# Design review: an antibody Fv against Nitrosocosmicus amicyanin

Target sequence, amicyanin from Nitrosocosmicus (possibly a single domain of it): MTINRGDKLIWVNKDFGIHTVTENQGLFGSKALRPDQTFEFTFENAGTYDYHCKLHPEMVGKIIVN

Starting Fv sequence: VH: QVQLVQSGAEVKKPGASVKVSCKASGYTFTDYFINWVRQAPGQGLEWIGVIRPGTGKTWLDQKFKDRVTITVDKSTSTAYMELSSLRSEDTAVYYCARAKSTTLLMEYWGQGTLVTVSS VL: EIVLTQSPATLSLSPGERATLSCRASESVTHEDEHFLNWFQQKPGQPPKLLIHAASTLMSGVPSRFSGSGSGTDFTLTISSLEPEDFAVYFCQQILKLPHTFGGGTKVEIK

Modelled complex:
């Protein structure tokens, strides 16, 4: 996923399982998200941000901020 | 007043199927998950799966995924669980239980439906 | 799958005695100090009744003689002074990971 500096992303847990949004270097992280719970973060700096679920480490994502 | 009323007891032969209903009242049906849980006589509780009624999406325990179908009829506020290829070890009381999405707490349960599988 | 092991299987006590029920998980059901462990009570011919969630939080209407504690893999339900209506089977449940699982139960029976 690619966004611009200053953009806010909102993650919504649409699964029944509990998940987290945890940046691999610790720059941001959510609490345990139950269904329909959300986490949001505003990206002020350009770069590549890799993230995962702490409860399901194989669930990964990437944000590219220009 | 939240209420979950289940269909009556069933007696089935091995290899048959059973479909248990769970009629909800007293709340907005599409706002809450419906879980299915069973209990063999004298045994503990076993989670079967869950449905989000608003979308019809289901999540099933892997042990049941090939034999269980969970559905809803939103127009009657009724959830259904169908278990196929019945075996004697499927003899149990089957419960539906409502859970709020943001807590996952199974606070409201149906009265249970006894399914007996015998030759 | 997270396995919950309850002990003892049967607890034989008299009214007025303290009951201590154990639930052990095969892996942690605690994430960042939040405990995904619930307790249910079940009497014959009835569905389970949710008593405690988040290891220690009593549901509305549950008497204060019930309490829960623990973290990680080890959890305890305590009934400080047994009343006649407390003789039942108690189940722990975890909701951290799918499938949601229950313990095998502890039957609290009159001595």
């Amino acid at each position: 996923m690619t966004i611009n500096r200053g953009d806010k992303l909102i993650w919504v847990n649409k699964d029944f399982g509990i998940h987290t949004v945890t940046e691999n270097q610790g720059l941001f992280g959510s609490k345990a998200l139950r269904p329909d719970q959300t986490f949001e973060f505003t990206f002020e700096n350009a770069g590549t941000y890799d993230y995962h679920c702490k409860l399901h480490p194989e669930m990964v994502g990437k944000i590219i901020v220009n | 007043q939240v209420q979950l009323v289940q269909s009556g007891a069933e007696v089935k032969k091995p290899g048959a199927s059973v479909k248990v209903s769970c009629k909800a009242s007293g709340y907005t049906f599409t706002d809450y998950f419906i879980n299915w849980v069973r209990q063999a006589p004298g045994q503990g509780l076993e989670w079967i799966g869950v449905i989000r009624p608003g979308t019809g999406k289901t999540w099933l325990d892997q042990k049941f995924k090939d034999r269980v179908t969970i559905t809803v009829d939103k127009s009657t506020s009724t959830a259904y669980m169908e278990l196929s290829s019945l075996r004697s070890e499927d003899t149990a009381v089957y419960y539906c239980a409502r859970a709020k999405s943001t807590t996952l707490l199974m606070e409201y349960w149906g009265q249970g439906t006894l399914v007996t599988v015998s030759s | 799958e997270i396995v919950l092991t309850q002990s003892p299987a049967t607890l034989s006590l008299s009214p007025g005695e303290r009951a201590t029920l154990s639930c052990r998980a095969s892996e942690s059901v605690t994430h960042e100090d939040e405990h995904f462990l619930n307790w249910f009570q079940q009497k014959p011919g009835q569905p389970p009744k949710l008593l405690i969630h988040a290891a220690s939080t009593l549901m509305s209407g549950v008497p204060s003689r019930f309490s829960g504690s623990g973290s990680g893999t080890d959890f305890t339900l305590t009934i400080s002074s047994l009343e006649p209506e407390d003789f039942a089977v108690y189940f722990c449940q975890q909701i951290l990971k799918l499938p949601h699982t229950f313990g095998g139960g502890t039957k609290v029976e009159i001595k």

The site lay mostly on target loops. It combined the nonpolar side chains of F16, I18, A32, P35 and L55 with the charges of R34, D36 and K54. In the starting design, aromatic and aliphatic residues from both antibody chains gathered around target F16. Salt bridges joined heavy-chain R52 to target D36, light-chain E32 to target K54, and light-chain E34 to target R34.

Residues are numbered sequentially along each chain, not by an antibody scheme. All structures and outcomes here were computed from a structural model, so they are plausible predictions that no experiment has checked.

## Round 1: heavy-chain F33L

Heavy-chain F33, in CDR-H1, rested against target F16 and P35, and F33L exchanged its ring for a smaller branched side chain. The modelled interface improved, and the mutation was carried forward.

The leucine only grazed target F16, but heavy-chain R52 and K57 now met that ring, and heavy-chain T102 reached target D36. Heavy-chain W47 lost target F16, and heavy-chain W59 lost target D15. The gain may have come from this rearrangement of the neighbours more than from the leucine's own contact.

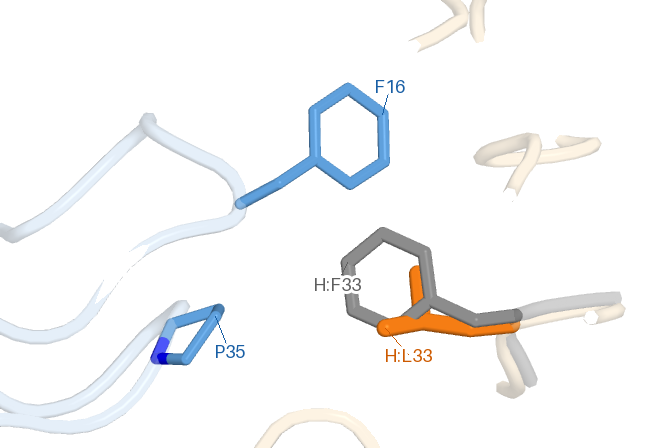
Heavy-chain F33L beside target F16 and P35, with the old side chain in gray, the new one in orange and target residues in blue. Only one of the repeated predictions is pictured each time, with dashes for its possible hydrogen bonds; the description keeps to bonds found in a majority of the models.

## Round 2: heavy-chain L33F and W59Y, light-chain H100Q

Heavy-chain L33F restored the ring where leucine had grazed target F16, and heavy-chain W59Y changed a CDR-H2 residue lying against the same F16. Light-chain H100Q altered a CDR-L3 residue that by then had no stable target contact. Together they improved the modelled interface, and all three were kept.

Heavy-chain F33 again covered target F16 and P35, and heavy-chain Y59 stayed against F16. Light-chain Q100 made no lasting contact, while light-chain K97 regained target L55. Fuller cover of the nonpolar patch may have helped, but no single mutation could be credited.

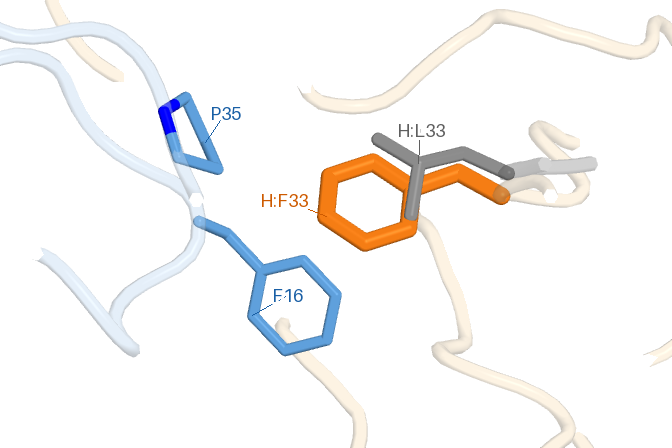
Heavy-chain L33F with target F16 and P35.

## Round 3: light-chain H31S and H35N

Both mutations fell in CDR-L1. Light-chain H31 had leaned on target A32, K54 and L55, whereas light-chain H35 had no persistent partner on the target. With the pair in place the modelled interface improved, making this the best design so far.

Light-chain S31 only brushed target T20, A32 and L55, and light-chain N35 stayed out of steady contact. However, light-chain E32 settled against target T20 and K31, and heavy-chain L104 reached target R34. Removing a bulky ring perhaps let the loop seat more closely, though the mutations were not tested separately.

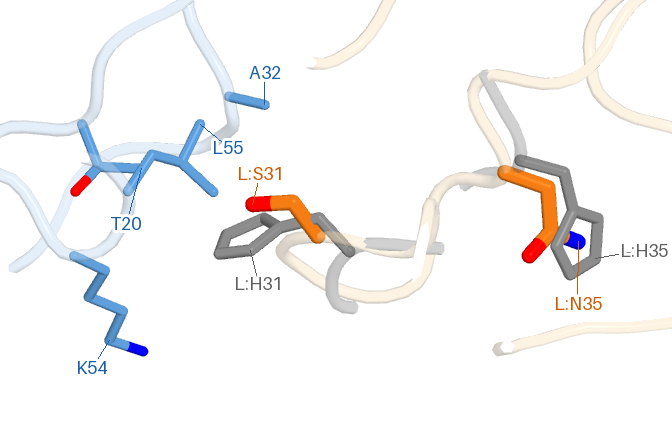
Light-chain H31S and H35N with target T20, A32, K54 and L55.

## Round 4: heavy-chain Y59W and A99V, light-chain N35H

Heavy-chain Y59W and light-chain N35H restored starting residues, and heavy-chain A99V enlarged one in CDR-H3. Of the old side chains, only Y59 had held a target contact, with F16. The modelled interface deteriorated, and the set was dropped.

The tryptophan hydrogen-bonded to target D15, and the valine just reached target F16. Heavy-chain W47 and L104 gained contact with that ring as heavy-chain R52 and K57 lost it, and light-chain E32 left target T20. Added bulk may have shifted the fit at a cost that the new hydrogen bond did not repay.

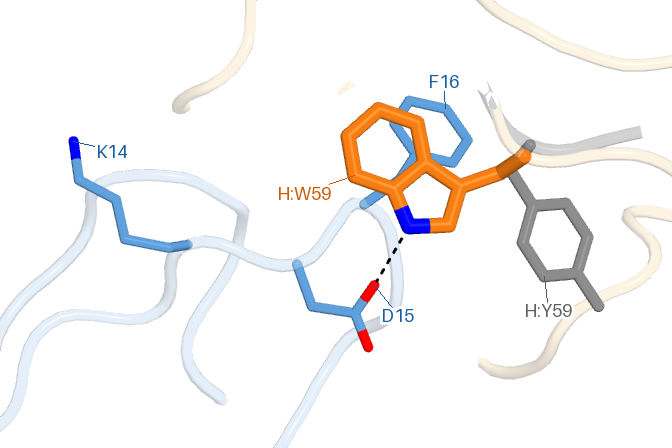
Heavy-chain Y59W with target K14, D15 and F16.

## Round 5: heavy-chain F33A

Heavy-chain F33A cut the ring lying on target F16 and P35 back to a methyl group. The modelled interface deteriorated sharply, so phenylalanine stayed.

Alanine made no stable contact. Heavy-chain R52 gave up its salt bridge with target D36 and hydrogen-bonded to the backbone of target K14 and D15. Heavy-chain S101 and T102 lost their packing against target P35 and D36, respectively. Enough nonpolar bulk at position 33 seemed to help keep these neighbours in place.

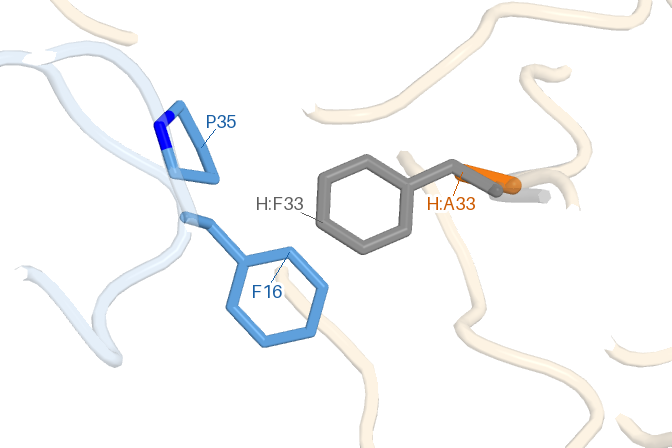
Heavy-chain F33A with target F16 and P35.

## Round 6: light-chain F36L

Light-chain F36, in CDR-L1, spanned target I18, A32 and R34. With F36L the modelled interface deteriorated, and the mutation was set aside.

Leucine retained only target I18. It was probably too small to replace a flat ring that could also cover target A32 and lie along the long side chain of target R34.

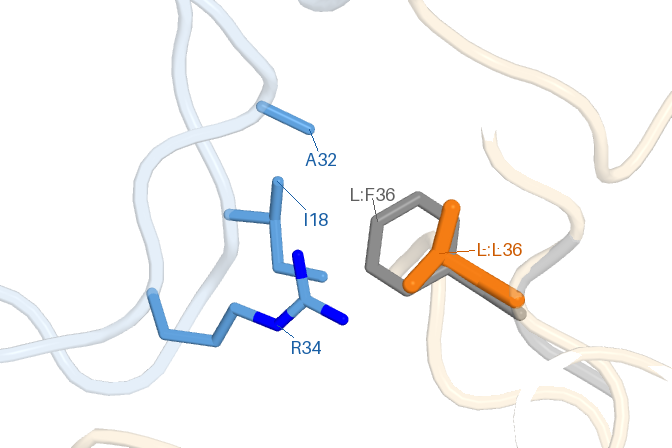
Light-chain F36L with target I18, A32 and R34.

## Round 7: heavy-chain F33A and Y59W, light-chain L96F

Heavy-chain F33 had touched target F16 and P35, heavy-chain Y59 target F16, and light-chain L96, in CDR-L3, target I18 and L55. Changing them to alanine, tryptophan and phenylalanine brought a large deterioration in the modelled interface, and none was retained.

The alanine kept only target F16 and the new phenylalanine only target L55, while the tryptophan hydrogen-bonded to target D15. Heavy-chain R52 and K57 came off target F16. F33A had been very costly alone and could explain much of the loss, leaving the others' share unclear.

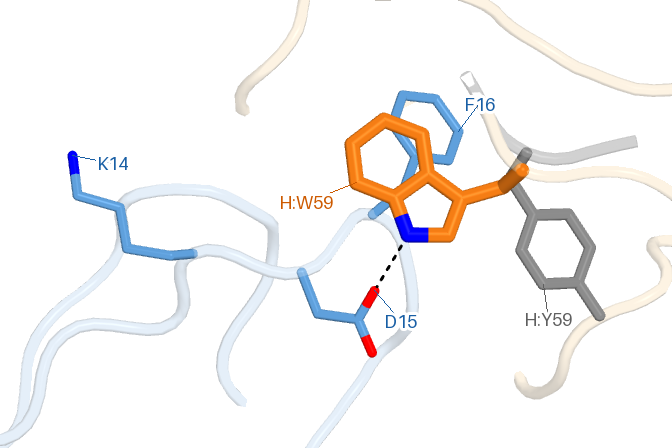
Heavy-chain Y59W with target K14, D15 and F16.

## Round 8: light-chain L96K

Light-chain L96K put a positive charge where leucine had sat against target I18 and L55. The modelled interface deteriorated, leaving the best design so far unchanged.

Lysine held target L55 but lost I18, and heavy-chain L104 slipped off target R34. A new hydrogen bond from light-chain K97 to the backbone of target L55 did not compensate. Leucine's branched, nonpolar tip likely fitted between the two aliphatic target residues better.

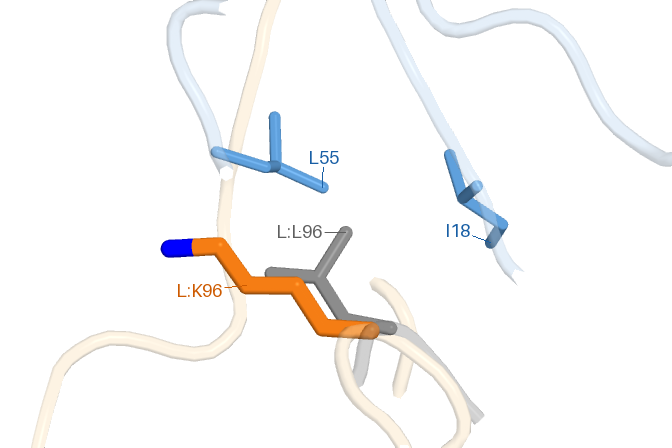
Light-chain L96K with target I18 and L55.

## Round 9: heavy-chain S101A

Heavy-chain S101, in CDR-H3, touched target P35 and hydrogen-bonded to target D36, and S101A removed its hydroxyl. The modelled interface was essentially unchanged, and serine was retained.

Alanine preserved the contact with target P35 without the hydrogen bond. That bond apparently contributed little, perhaps because target D36 already had heavy-chain R52 as a partner.

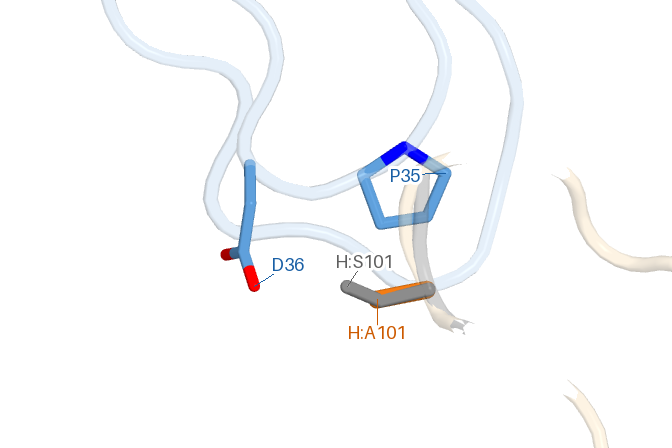
Heavy-chain S101A with target P35 and D36.

## Round 10: heavy-chain R52G, light-chain L98T

Heavy-chain R52G removed the CDR-H2 side chain that lay along target F16 and paired with target D36. Light-chain L98T shortened a CDR-L3 residue resting on target F16 and G17. The modelled interface deteriorated severely, and both were discarded.

Only glancing contacts remained at either position, and the salt bridge was gone. CDR-H3 lost contacts with target P35, D36 and Q37, while heavy-chain K57 engaged target K14 and D15. Both the lost charge pair and the thinner cover of target F16 were plausible causes.

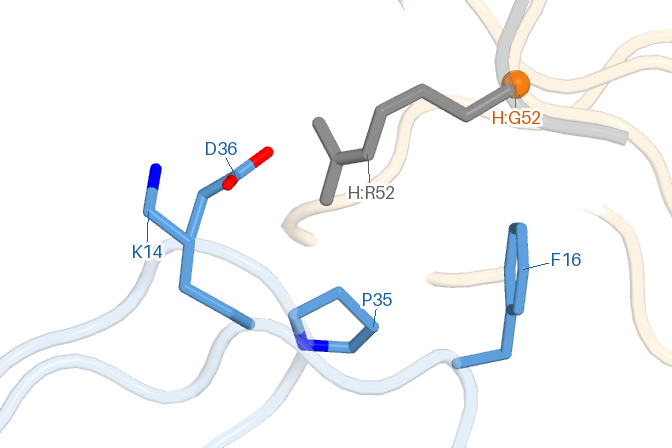
Heavy-chain R52G with target K14, F16, P35 and D36.

## Round 11: heavy-chain F33W

Heavy-chain F33W enlarged the ring that sat against target F16 and P35. A steep deterioration of the modelled interface followed, and the mutation was not kept.

Tryptophan held those contacts and added target D15, which also gained a salt bridge from heavy-chain K57 and a hydrogen bond from heavy-chain Y59. Yet heavy-chain R52 and K57 lost target F16, and heavy-chain T102 lost target D36. The larger ring probably crowded its neighbours out of a better arrangement.

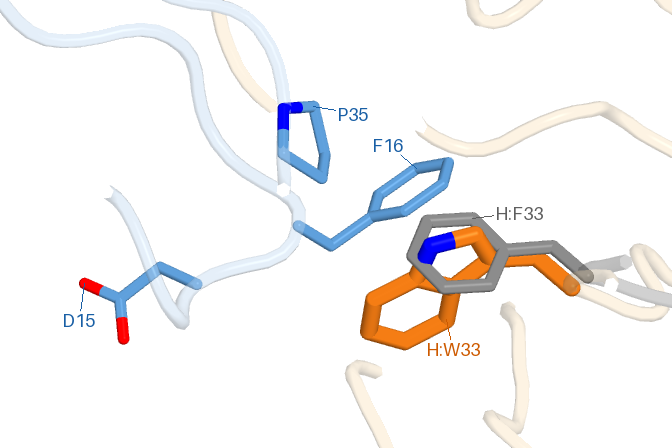
Heavy-chain F33W with target D15, F16 and P35.

## Round 12: heavy-chain F33A and R52K

Heavy-chain F33A took away the ring over target F16 and P35, while heavy-chain R52K replaced the arginine touching target F16 and D36. The modelled interface deteriorated greatly, and neither went forward.

Alanine had no steady contact. Lysine reached target F16 but, despite its charge, formed no salt bridge, and heavy-chain T102 lost target D36 and Q37. Because F33A alone had also broken that bridge, this round did not show whether lysine could stand in for arginine.

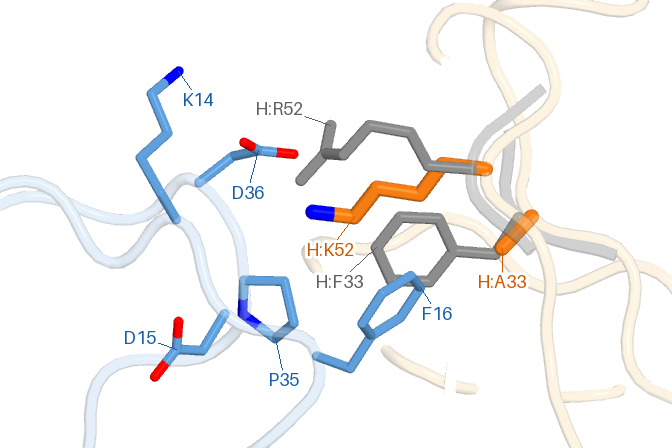
Heavy-chain R52K and F33A with target K14, D15, F16, P35 and D36.

## Round 13: heavy-chain T58D and T102N

Heavy-chain T58, in CDR-H2, only skimmed target F16. Heavy-chain T102, in CDR-H3, lay against target D36 and Q37 and made a backbone hydrogen bond to Q37. After T58D and T102N the modelled interface stayed about level, and the threonines remained.

The aspartate still skimmed target F16. The asparagine kept the backbone bond but lost the packing, and heavy-chain S101 and L104 lost target P35 and R34, respectively. The contacts did not explain why these losses cost so little.

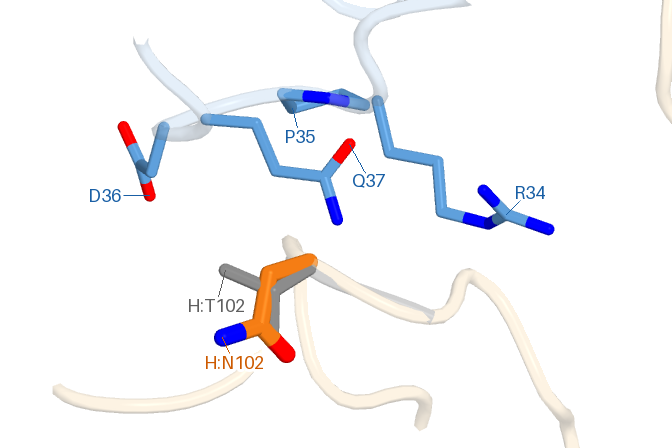
Heavy-chain T102N with target R34, P35, D36 and Q37.

## Round 14: heavy-chain F33E

Heavy-chain F33E placed an acid where the ring had met target F16 and P35. The modelled interface deteriorated, and the mutation was dropped.

Glutamate kept target F16 but not P35. As in round 5, heavy-chain R52 left target D36 for the backbone of target K14 and D15, and CDR-H3 loosened. A charge likely suited this nonpolar patch poorly, although glutamate's methylene groups may explain why it cost less than alanine.

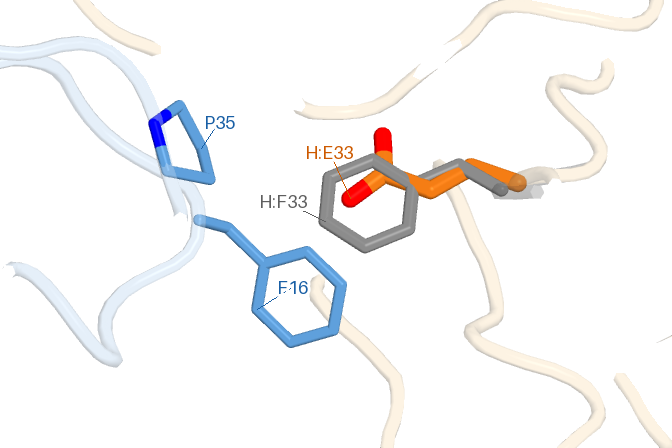
Heavy-chain F33E with target F16 and P35.

## Round 15: heavy-chain F33Y and T58S, light-chain L96Q

Heavy-chain F33Y added a hydroxyl to the ring on target F16 and P35, and heavy-chain T58S trimmed a residue skimming target F16. Light-chain L96Q put a polar side chain where leucine had met target I18 and L55. The modelled interface deteriorated by a wide margin, and the set was discarded.

Tyrosine and serine kept their predecessors' contacts, but glutamine lost target I18. Heavy-chain S101 lost target P35, heavy-chain L104 target R34, and light-chain E32 target T20. Polar groups on nonpolar surfaces may have been responsible, but no mutation was isolated.

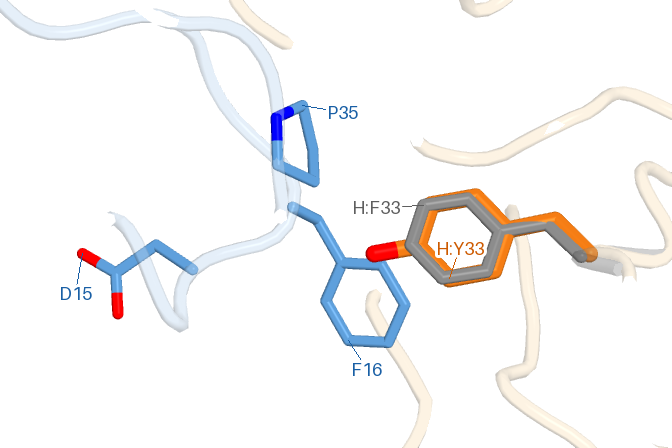
Heavy-chain F33Y with target D15, F16 and P35.

## The resulting design

The best design overall came from round 3 and differed from the start by heavy-chain W59Y and light-chain H31S, H35N and H100Q. Its modelled interface was greatly improved over the starting one and was predicted with confidence.

Final Fv sequence: VH: QVQLVQSGAEVKKPGASVKVSCKASGYTFTDYFINWVRQAPGQGLEWIGVIRPGTGKTYLDQKFKDRVTITVDKSTSTAYMELSSLRSEDTAVYYCARAKSTTLLMEYWGQGTLVTVSS VL: EIVLTQSPATLSLSPGERATLSCRASESVTSEDENFLNWFQQKPGQPPKLLIHAASTLMSGVPSRFSGSGSGTDFTLTISSLEPEDFAVYFCQQILKLPQTFGGGTKVEIK

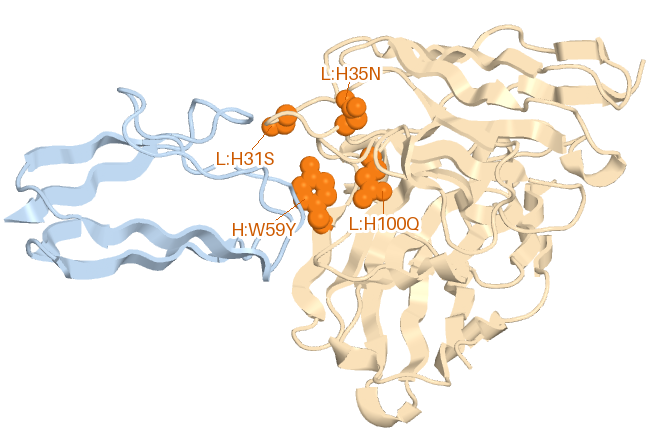
The whole final complex, with the target in pale blue, the binder in pale orange and side chains that differ from the start as orange spheres.

## What this target wants from a binder

The predictions favored a close, uncrowded enclosure of target F16, built from heavy-chain F33, V50, R52, K57 and Y59 and light-chain L98. Heavy-chain position 33 did best with a medium-sized nonpolar side chain. Leucine beat phenylalanine in the starting background, and phenylalanine returned only alongside other mutations, so both remained candidates.

On the light chain, the predictions favored an aromatic ring at position 36 across target I18, A32 and R34, and leucine at position 96 between target I18 and L55. The best design also had a small residue at light-chain 31, and it paired heavy-chain R52 with target D36, light-chain E32 with target K54, and light-chain E34 with target R34. None of these four positions was mutated alone. Heavy-chain positions 58, 101 and 102 tolerated aspartate, alanine and asparagine, respectively.

The predictions disfavored alanine, glutamate or tryptophan at heavy-chain 33, leucine at light-chain 36 and lysine at light-chain 96. Every variant that gained polar bonds to target K14 or D15 lost contacts elsewhere and fared worse. The model favored keeping the packing around target F16, I18 and P35, together with the salt bridge to target D36.